Interface changes in a minibinder against a DUF2493 protein

The target was a DUF2493 domain-containing protein from Actinomycetes.

Target sequence: MAGVMTIVGVSGHQRLPDAARLHADRTIREILAAVPGSLVGLSSLAEGADQLFAEILVDLGGTLHAVVPAKGYDATFSGAALDRFQRLLSAADIVTVLDHPEPGEAAYDDAGKFVAENSELLIAVWDGQPARGLGGTADAVAHARRFDRQVVIVWPDGVQRS

Starting binder sequence: VLDVDELTPEEAGLVIHVLYIEARQAGDEKRAELLRKMASAENFPDFKGELREIVEGLSEEKVEFLREILEKRRRRRRRQ

Backbone model:
């Protein structure tokens, strides 16, 4: 009865308090393990939620589709986040690089919308608060809803955004 | 040459996804919708037949792109 595949995308905060990160790790694993058919995940591999989702997806044997917002995106990372980005990008089965000459709010907005509208289910690691700038999780969630995509909000009760 | 009948279900899903994204980016909404329906076994129980027809119509360059993606995935799985 299951379809051939399920496409799941991620959006979420780049900085996750420990409680939110632990909750998301558990909850995302449960969601992804339950999808019918083969699993395809879309992630821009940003620090925080995007990388956490991608790590879980790869661990479960799913197909990783990296959505890179712009040329030079790797230069926006440093330290452990850069190491994770490079490792996850190397593990990606599909890489789409959006047509932006440099990273910035427009590129991040386009990437979030690309992920949201091309997913059947969007996992949003998000405290439910308005965006602090263009291209935030709130924008991606609003976009997914305009396209009638299912959205699952993943955030523990009582925890404030960093 | 890409033989759709030799794809595992996971590999077929990967191919369908790549073609779906390309159709979306090209604005080919009819093809994008067909590929989405193809991914749902309940609507398209013989998805390999429909997929084969699409693949037979692809340029040689697109077929080779798909083969490279599949081979990269297969190499990763062999290293496990």

Every structure and outcome here came from a computer prediction of the interface, and none was measured in a laboratory.

Mutant 1. E64A ranked level with the starting design, which remained the parent, the design on which further swaps were made. Neither glutamate nor alanine at this site in the binder's fourth helix made a lasting contact with the target.

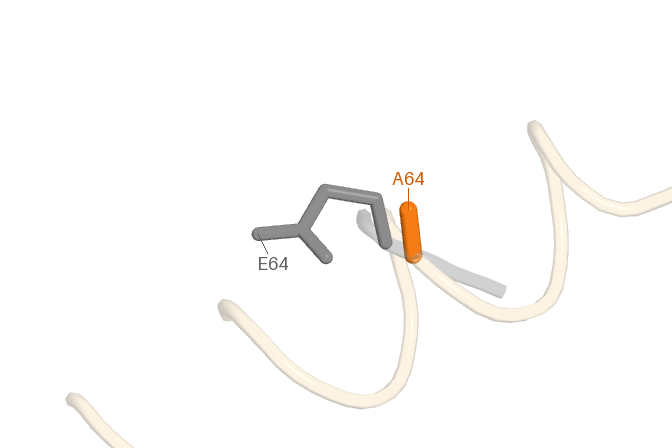
E64A is shown with the old side chain in gray and the new in orange; target residues, blue when present, are too distant to appear. Dashes in these pictures mark polar contacts in a single prediction; only those that persist from model to model count as bonds in the text.

Mutant 2. I16L/A41F/R73E ranked far lower and was dropped. In the parent, binder Ile16 rested against target Met5, Ala41 grazed the target's N-terminus, and Arg73 formed a salt bridge with target Asp93 and hydrogen bonds to the backbone of target Gly61 and Gly62. The mutant could not be placed reliably. A glutamate facing Asp93 may have been repelled, though the other swaps could also have mattered.

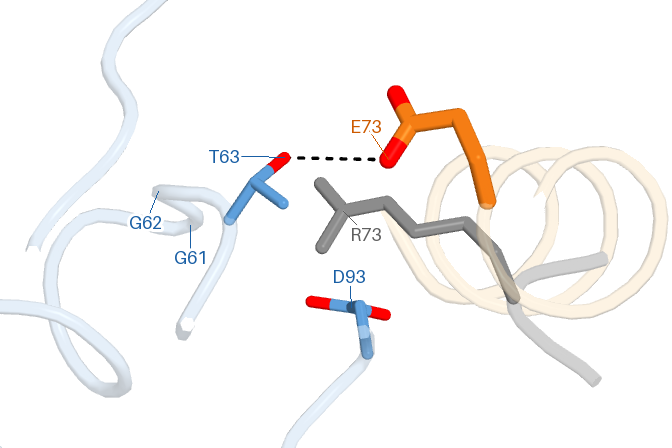
R73E is shown with target Gly61, Gly62, Thr63 and Asp93.

Mutant 3. F44M left predicted binding about the same, and the parent stayed. Neither side chain engaged the target from this binder loop. Elsewhere, binder Gln25 lost its packing against target Phe114 at no evident cost.

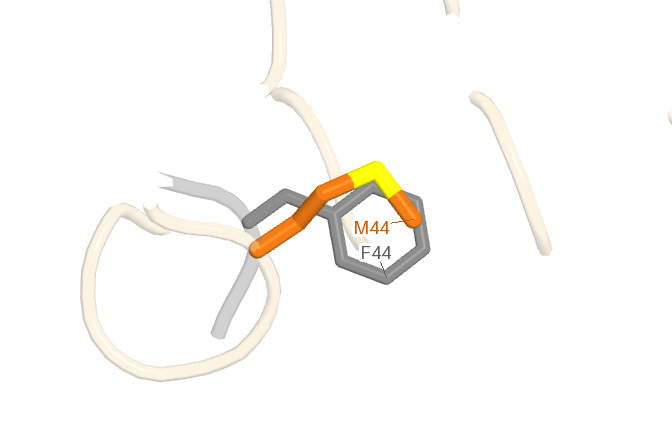
F44M is shown with no target residue nearby.

Mutant 4. R73G was inferior by the score and was set aside. Glycine only brushed target Asp93, giving up the arginine's salt bridge and hydrogen bonds, and binder Arg76 lost its hydrogen bond to the backbone of target Ala91. New packing between binder Ile69 and target Ile94 apparently did not make up for these polar contacts.

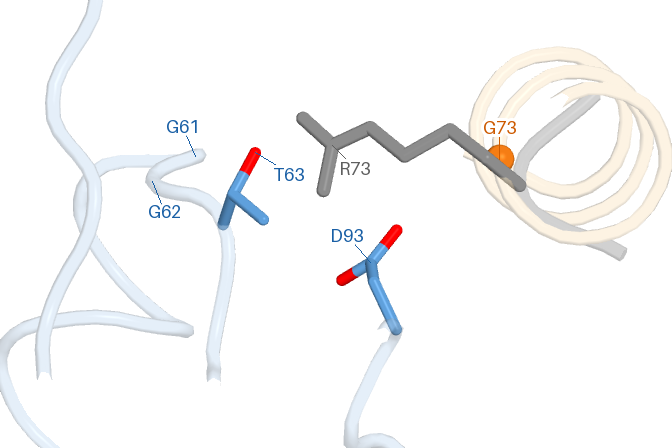
R73G appears beside target Gly61, Gly62, Thr63 and Asp93.

Mutant 5. E10L/A39G/E42S ranked about even with the parent and was not kept. Binder Leu10 lay against target Ser38, as the glutamate had, and binder Ser42 settled against target Ala2. In the second helix, Gly39 gave up alanine's packing against target Met5 but formed backbone hydrogen bonds with both target Val4 and Met5, suggesting that this position needed no side chain.

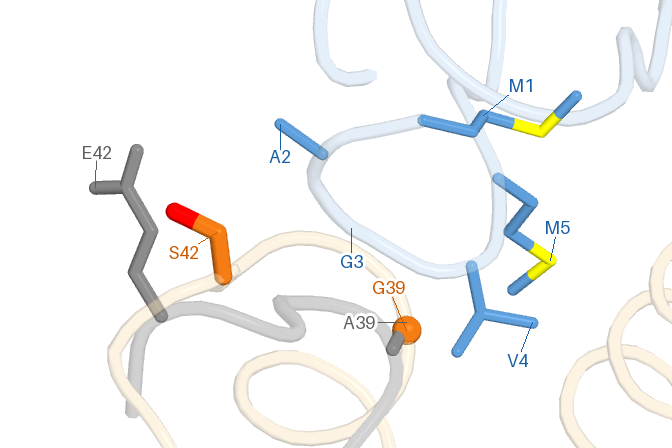
A39G/E42S is shown with target Met1 through Met5.

Mutant 6. G13I/H17F/V18I/A39I was expected to be a much weaker binder and was discarded. No dependable arrangement of the complex emerged. Binder His17 had nestled among target Met5, Ile7 and Val40 while hydrogen-bonding to target His65, a bond phenylalanine cannot make. The isoleucines also added bulk where binder Gly13 and Ala39 approached target Met5 and binder Val18 met target Ile94. Either crowding or the missing bond could have contributed.

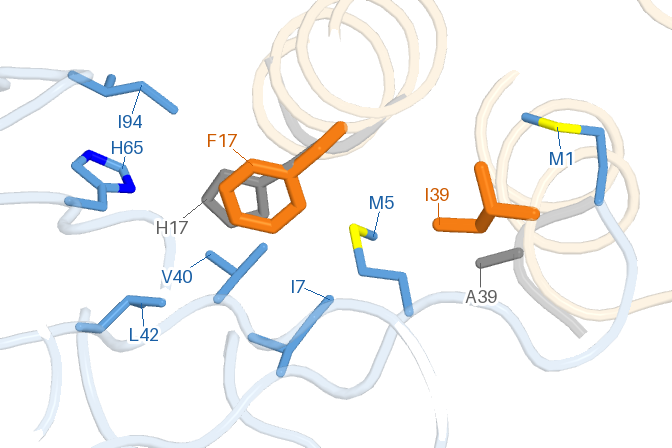
H17F/A39I is shown with target residues including Met5, Ile7, Val40 and His65.

Mutant 7. G13A/Y20K/F44M/R73Q ranked higher and became the parent. The binder shifted, with its Ala13 and Leu14 now against target Met5 and its Met44 against target Met1. Binder Lys20 lost the tyrosine's packing with target Ile7 and Asn118, while Gln73 gave up the arginine's polar bonds and merely grazed target Ser38. Added nonpolar contact with the target's N-terminal stretch may have outweighed those losses, but no single swap could be credited, and F44M alone had been neutral.

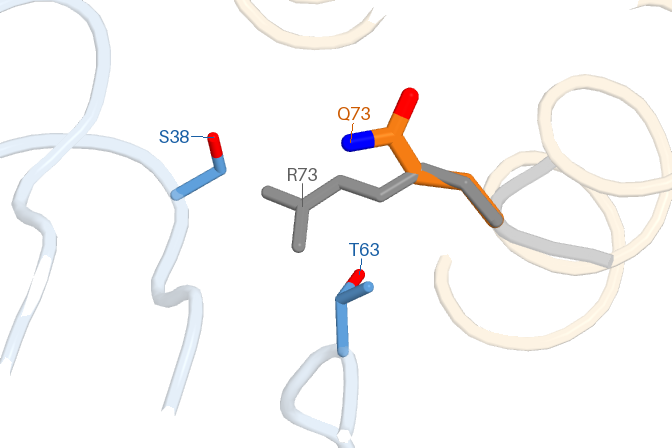
R73Q is shown near target Ser38 and Thr63, with the old binder overlaid on the new pose.

Mutant 8. With L14A, predicted binding was stronger, and the swap was carried forward. In the first helix, leucine had leaned on target Met5, whereas alanine only skimmed target Thr63 and Ile94. The binder moved again: its Ile16 regained target Met5, its His17 packed against target Val40, and its Pro9 backbone hydrogen-bonded to target Ser38. The smaller side chain probably let the helix seat better against the target's strands.

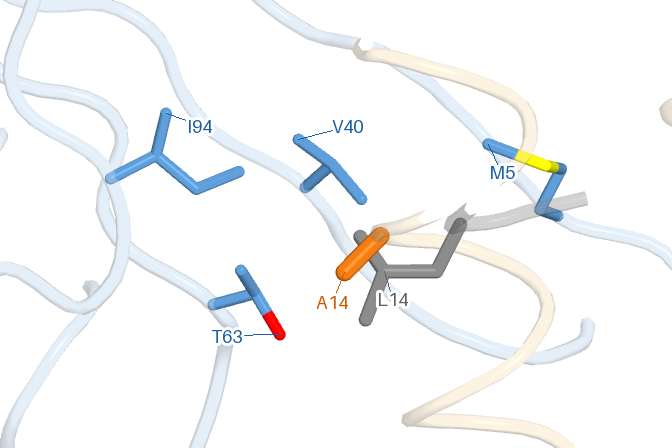
L14A is shown with target Met5, Val40, Thr63 and Ile94.

Mutant 9. N43T made no real difference to the ranking, so the parent was retained. This binder loop position had no persistent target contact with either side chain.

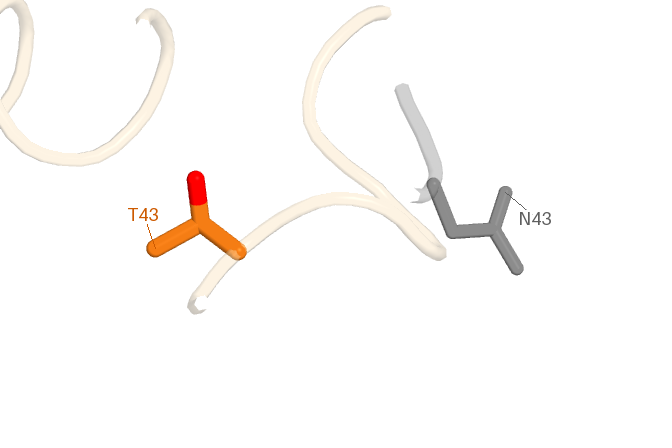
N43T is shown with the old binder overlaid on the new pose and no target residue in range.

Mutant 10. P9S/F65Y/I69E/R76L was far inferior by the score and was dropped. Binder Leu76 touched target Ala91 but lost the arginine's salt bridge to target Asp93, which binder Arg77 took up. Binder Glu69 put a negative charge near that aspartate, where isoleucine had packed against it and target Ile94. Binder Ser9 lost the backbone hydrogen bond to target Ser38, and Tyr65 made only light contact. The cost may have been shared among several swaps.

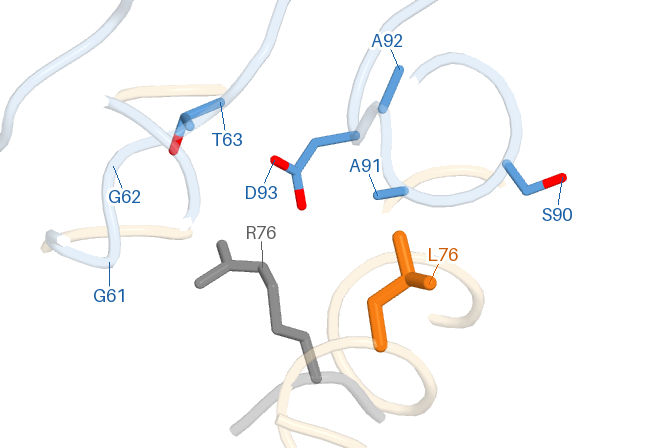
R76L is shown with target residues including Gly61, Ala91 and Asp93.

Mutant 11. A41S ranked alongside the parent and was not adopted. Alanine in this binder loop had lightly touched target Ala2, Gly3 and Val4, and serine brushed only Ala2. Such marginal contacts seemed to count for little.

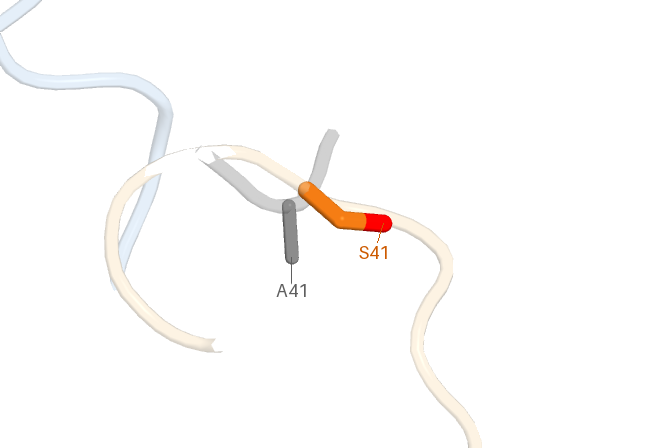
A41S is shown with no target residue close enough to draw.

Mutant 12. Q25K/A39G/F47A was superior by the score and became the parent. Binder Gly39 kept its backbone hydrogen bond to target Met5 without alanine's packing. Binder Lys25 lost a faint contact with target Phe114, and position 47 stayed clear of the target, although neighboring Lys48 now reached target Met1. These contacts did not clearly explain the gain, and A39G had earlier appeared in a neutral mutant.

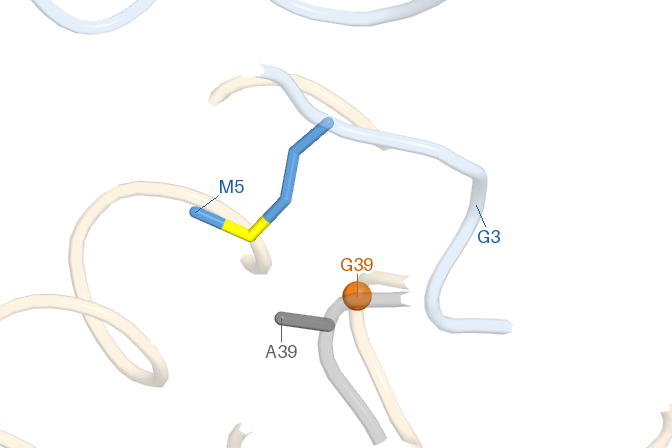
A39G is shown beside target Gly3 and Met5.

Mutant 13. For A41S/F65S/I69F/K72R, predicted binding was much weaker, and the parent stood. Binder Lys72 had lain against target Asp93, whereas arginine only grazed target Ser90 and Ala92. Binder Phe69 still met target Ile94, and Ser65 lost a slight contact with target Val95. Since A41S had been neutral on the previous parent, the fourth-helix swaps were the likelier cause, though the contact changes seemed small for so large a drop.

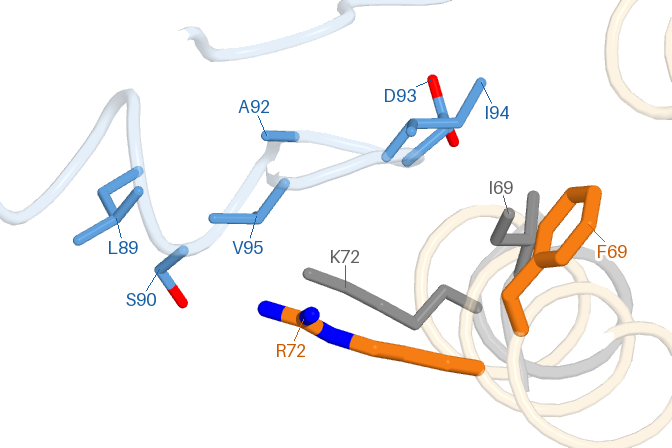
I69F/K72R is shown with target residues including Ser90, Ala92, Asp93 and Ile94.

Mutant 14. P9K/I21L/R76I ranked much lower and was abandoned. Binder Ile76 traded the salt bridge with target Asp93 for contact with target Ala91. Binder Leu21 kept target Asn118 but lost target Phe114, and binder His17 came away from target Leu42. Position 9 made only glancing contacts before and after. Losing the charge at 76 was again a plausible cause, but both mutants that removed it also replaced Pro9.

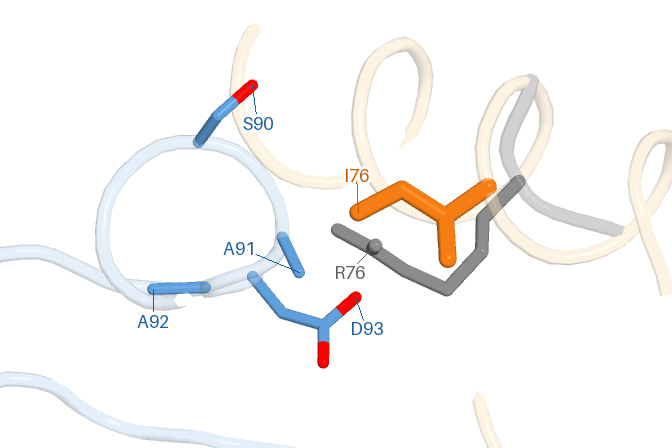
R76I is shown with target Ser90, Ala91, Ala92 and Asp93.

Mutant 15. R79Q was about equal by the score and was not taken forward. Unlike binder Arg76, this arginine near the end of the fourth helix had no regular partner on the target, and glutamine found none either.

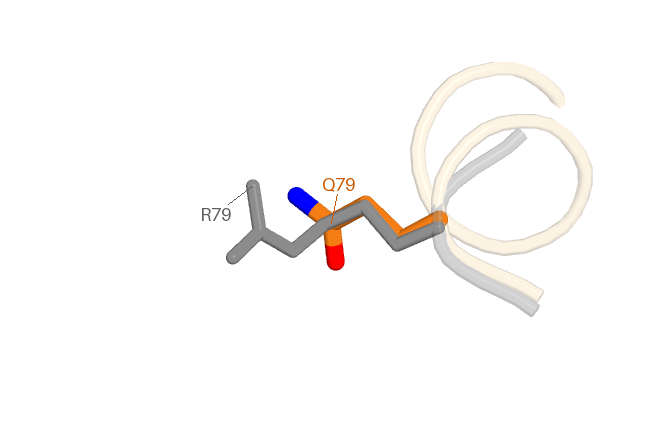
R79Q is shown with no target residue within reach.

Mutant 16. V1S was expected to bind about as well as the parent, which stayed in place. The binder's first residue made no sustained target contact as either valine or serine.

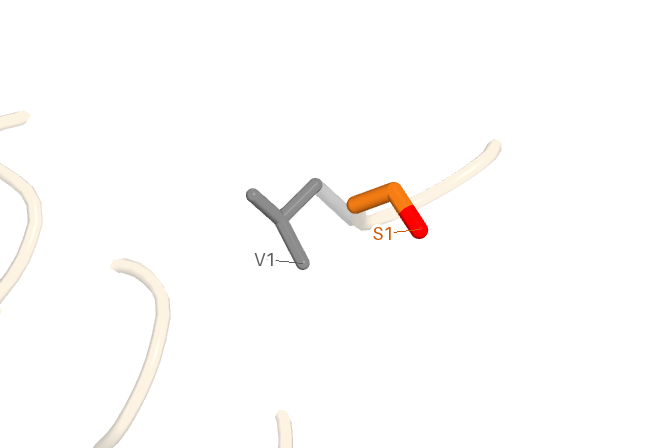
V1S is shown without any neighboring target residue.

Mutant 17. E10F/M38F/G39F/Q73E ranked far lower and was rejected. The prediction gave no trustworthy placement for it. Phenylalanines replaced binder Glu10 and Met38, which had only skimmed the target, and Gly39, whose backbone had bonded to target Met5. Binder Gln73 had by now hydrogen-bonded to target Thr63 and rested against target Asp93. Crowding at 39 and charge repulsion at 73 would both fit earlier mutants, but neither was tested alone.

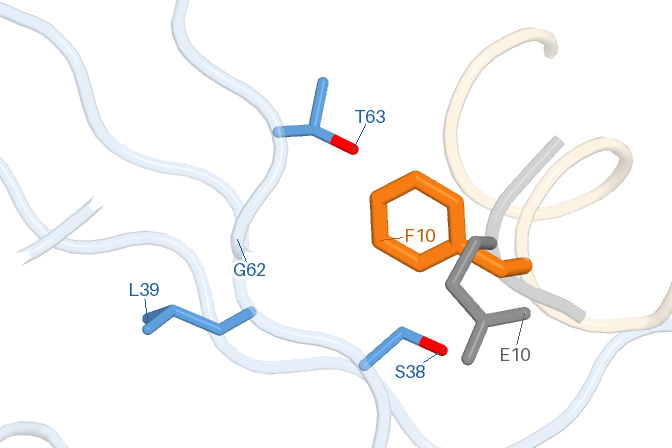
E10F is shown with target Ser38, Leu39, Gly62 and Thr63, with the mutant overlaid on the parent's pose.

The best design overall was mutant 12, which carried G13A/L14A/Y20K/Q25K/A39G/F44M/F47A/R73Q. It ranked far higher than the start, and its interface was predicted with confidence.

Final binder sequence: VLDVDELTPEEAAAVIHVLKIEARKAGDEKRAELLRKMGSAENMPDAKGELREIVEGLSEEKVEFLREILEKQRRRRRRQ

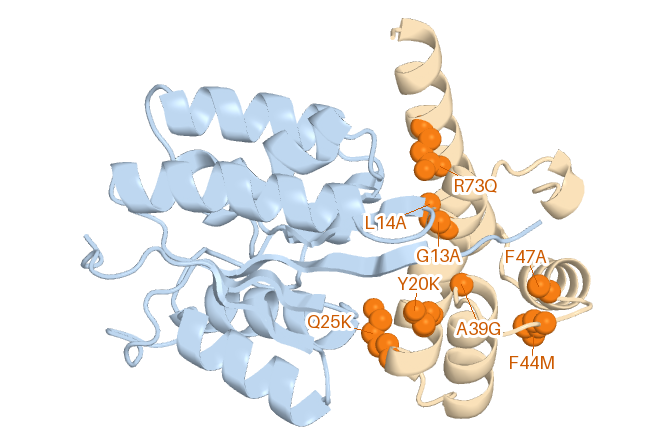
The final complex is shown with the target in pale blue, the binder in pale orange and the side chains that differ from the start as orange spheres.

The predictions favored a largely nonpolar first helix laid across the target's strands. Binder Ala13 and Ile16 covered target Met5, Val18 met target Ile94, and Ile21 reached target Phe114 and Asn118. Binder His17 combined packing against target Ile7, Val40 and Leu42 with a hydrogen bond to target His65. Small residues suited the close approaches: alanine over leucine at binder position 14 was the one gain traced to a single swap, and glycine or alanine at 39 allowed backbone pairing with the target's N-terminal stretch.

In the fourth helix, the predictions favored binder Ile69 against target Ile94, with positive or neutral polar side chains around target Asp93, supplied by binder Lys72, Gln73 and Arg76. They disfavored glycine at binder position 73. On the less certain evidence of combined swaps, they also disfavored acidic residues at 69 or 73, nonpolar replacements for Arg76, phenylalanine at 17 and bulky side chains at 13 or 39. Swaps away from the interface, at binder positions 1, 43, 64 and 79, left predicted binding essentially unchanged.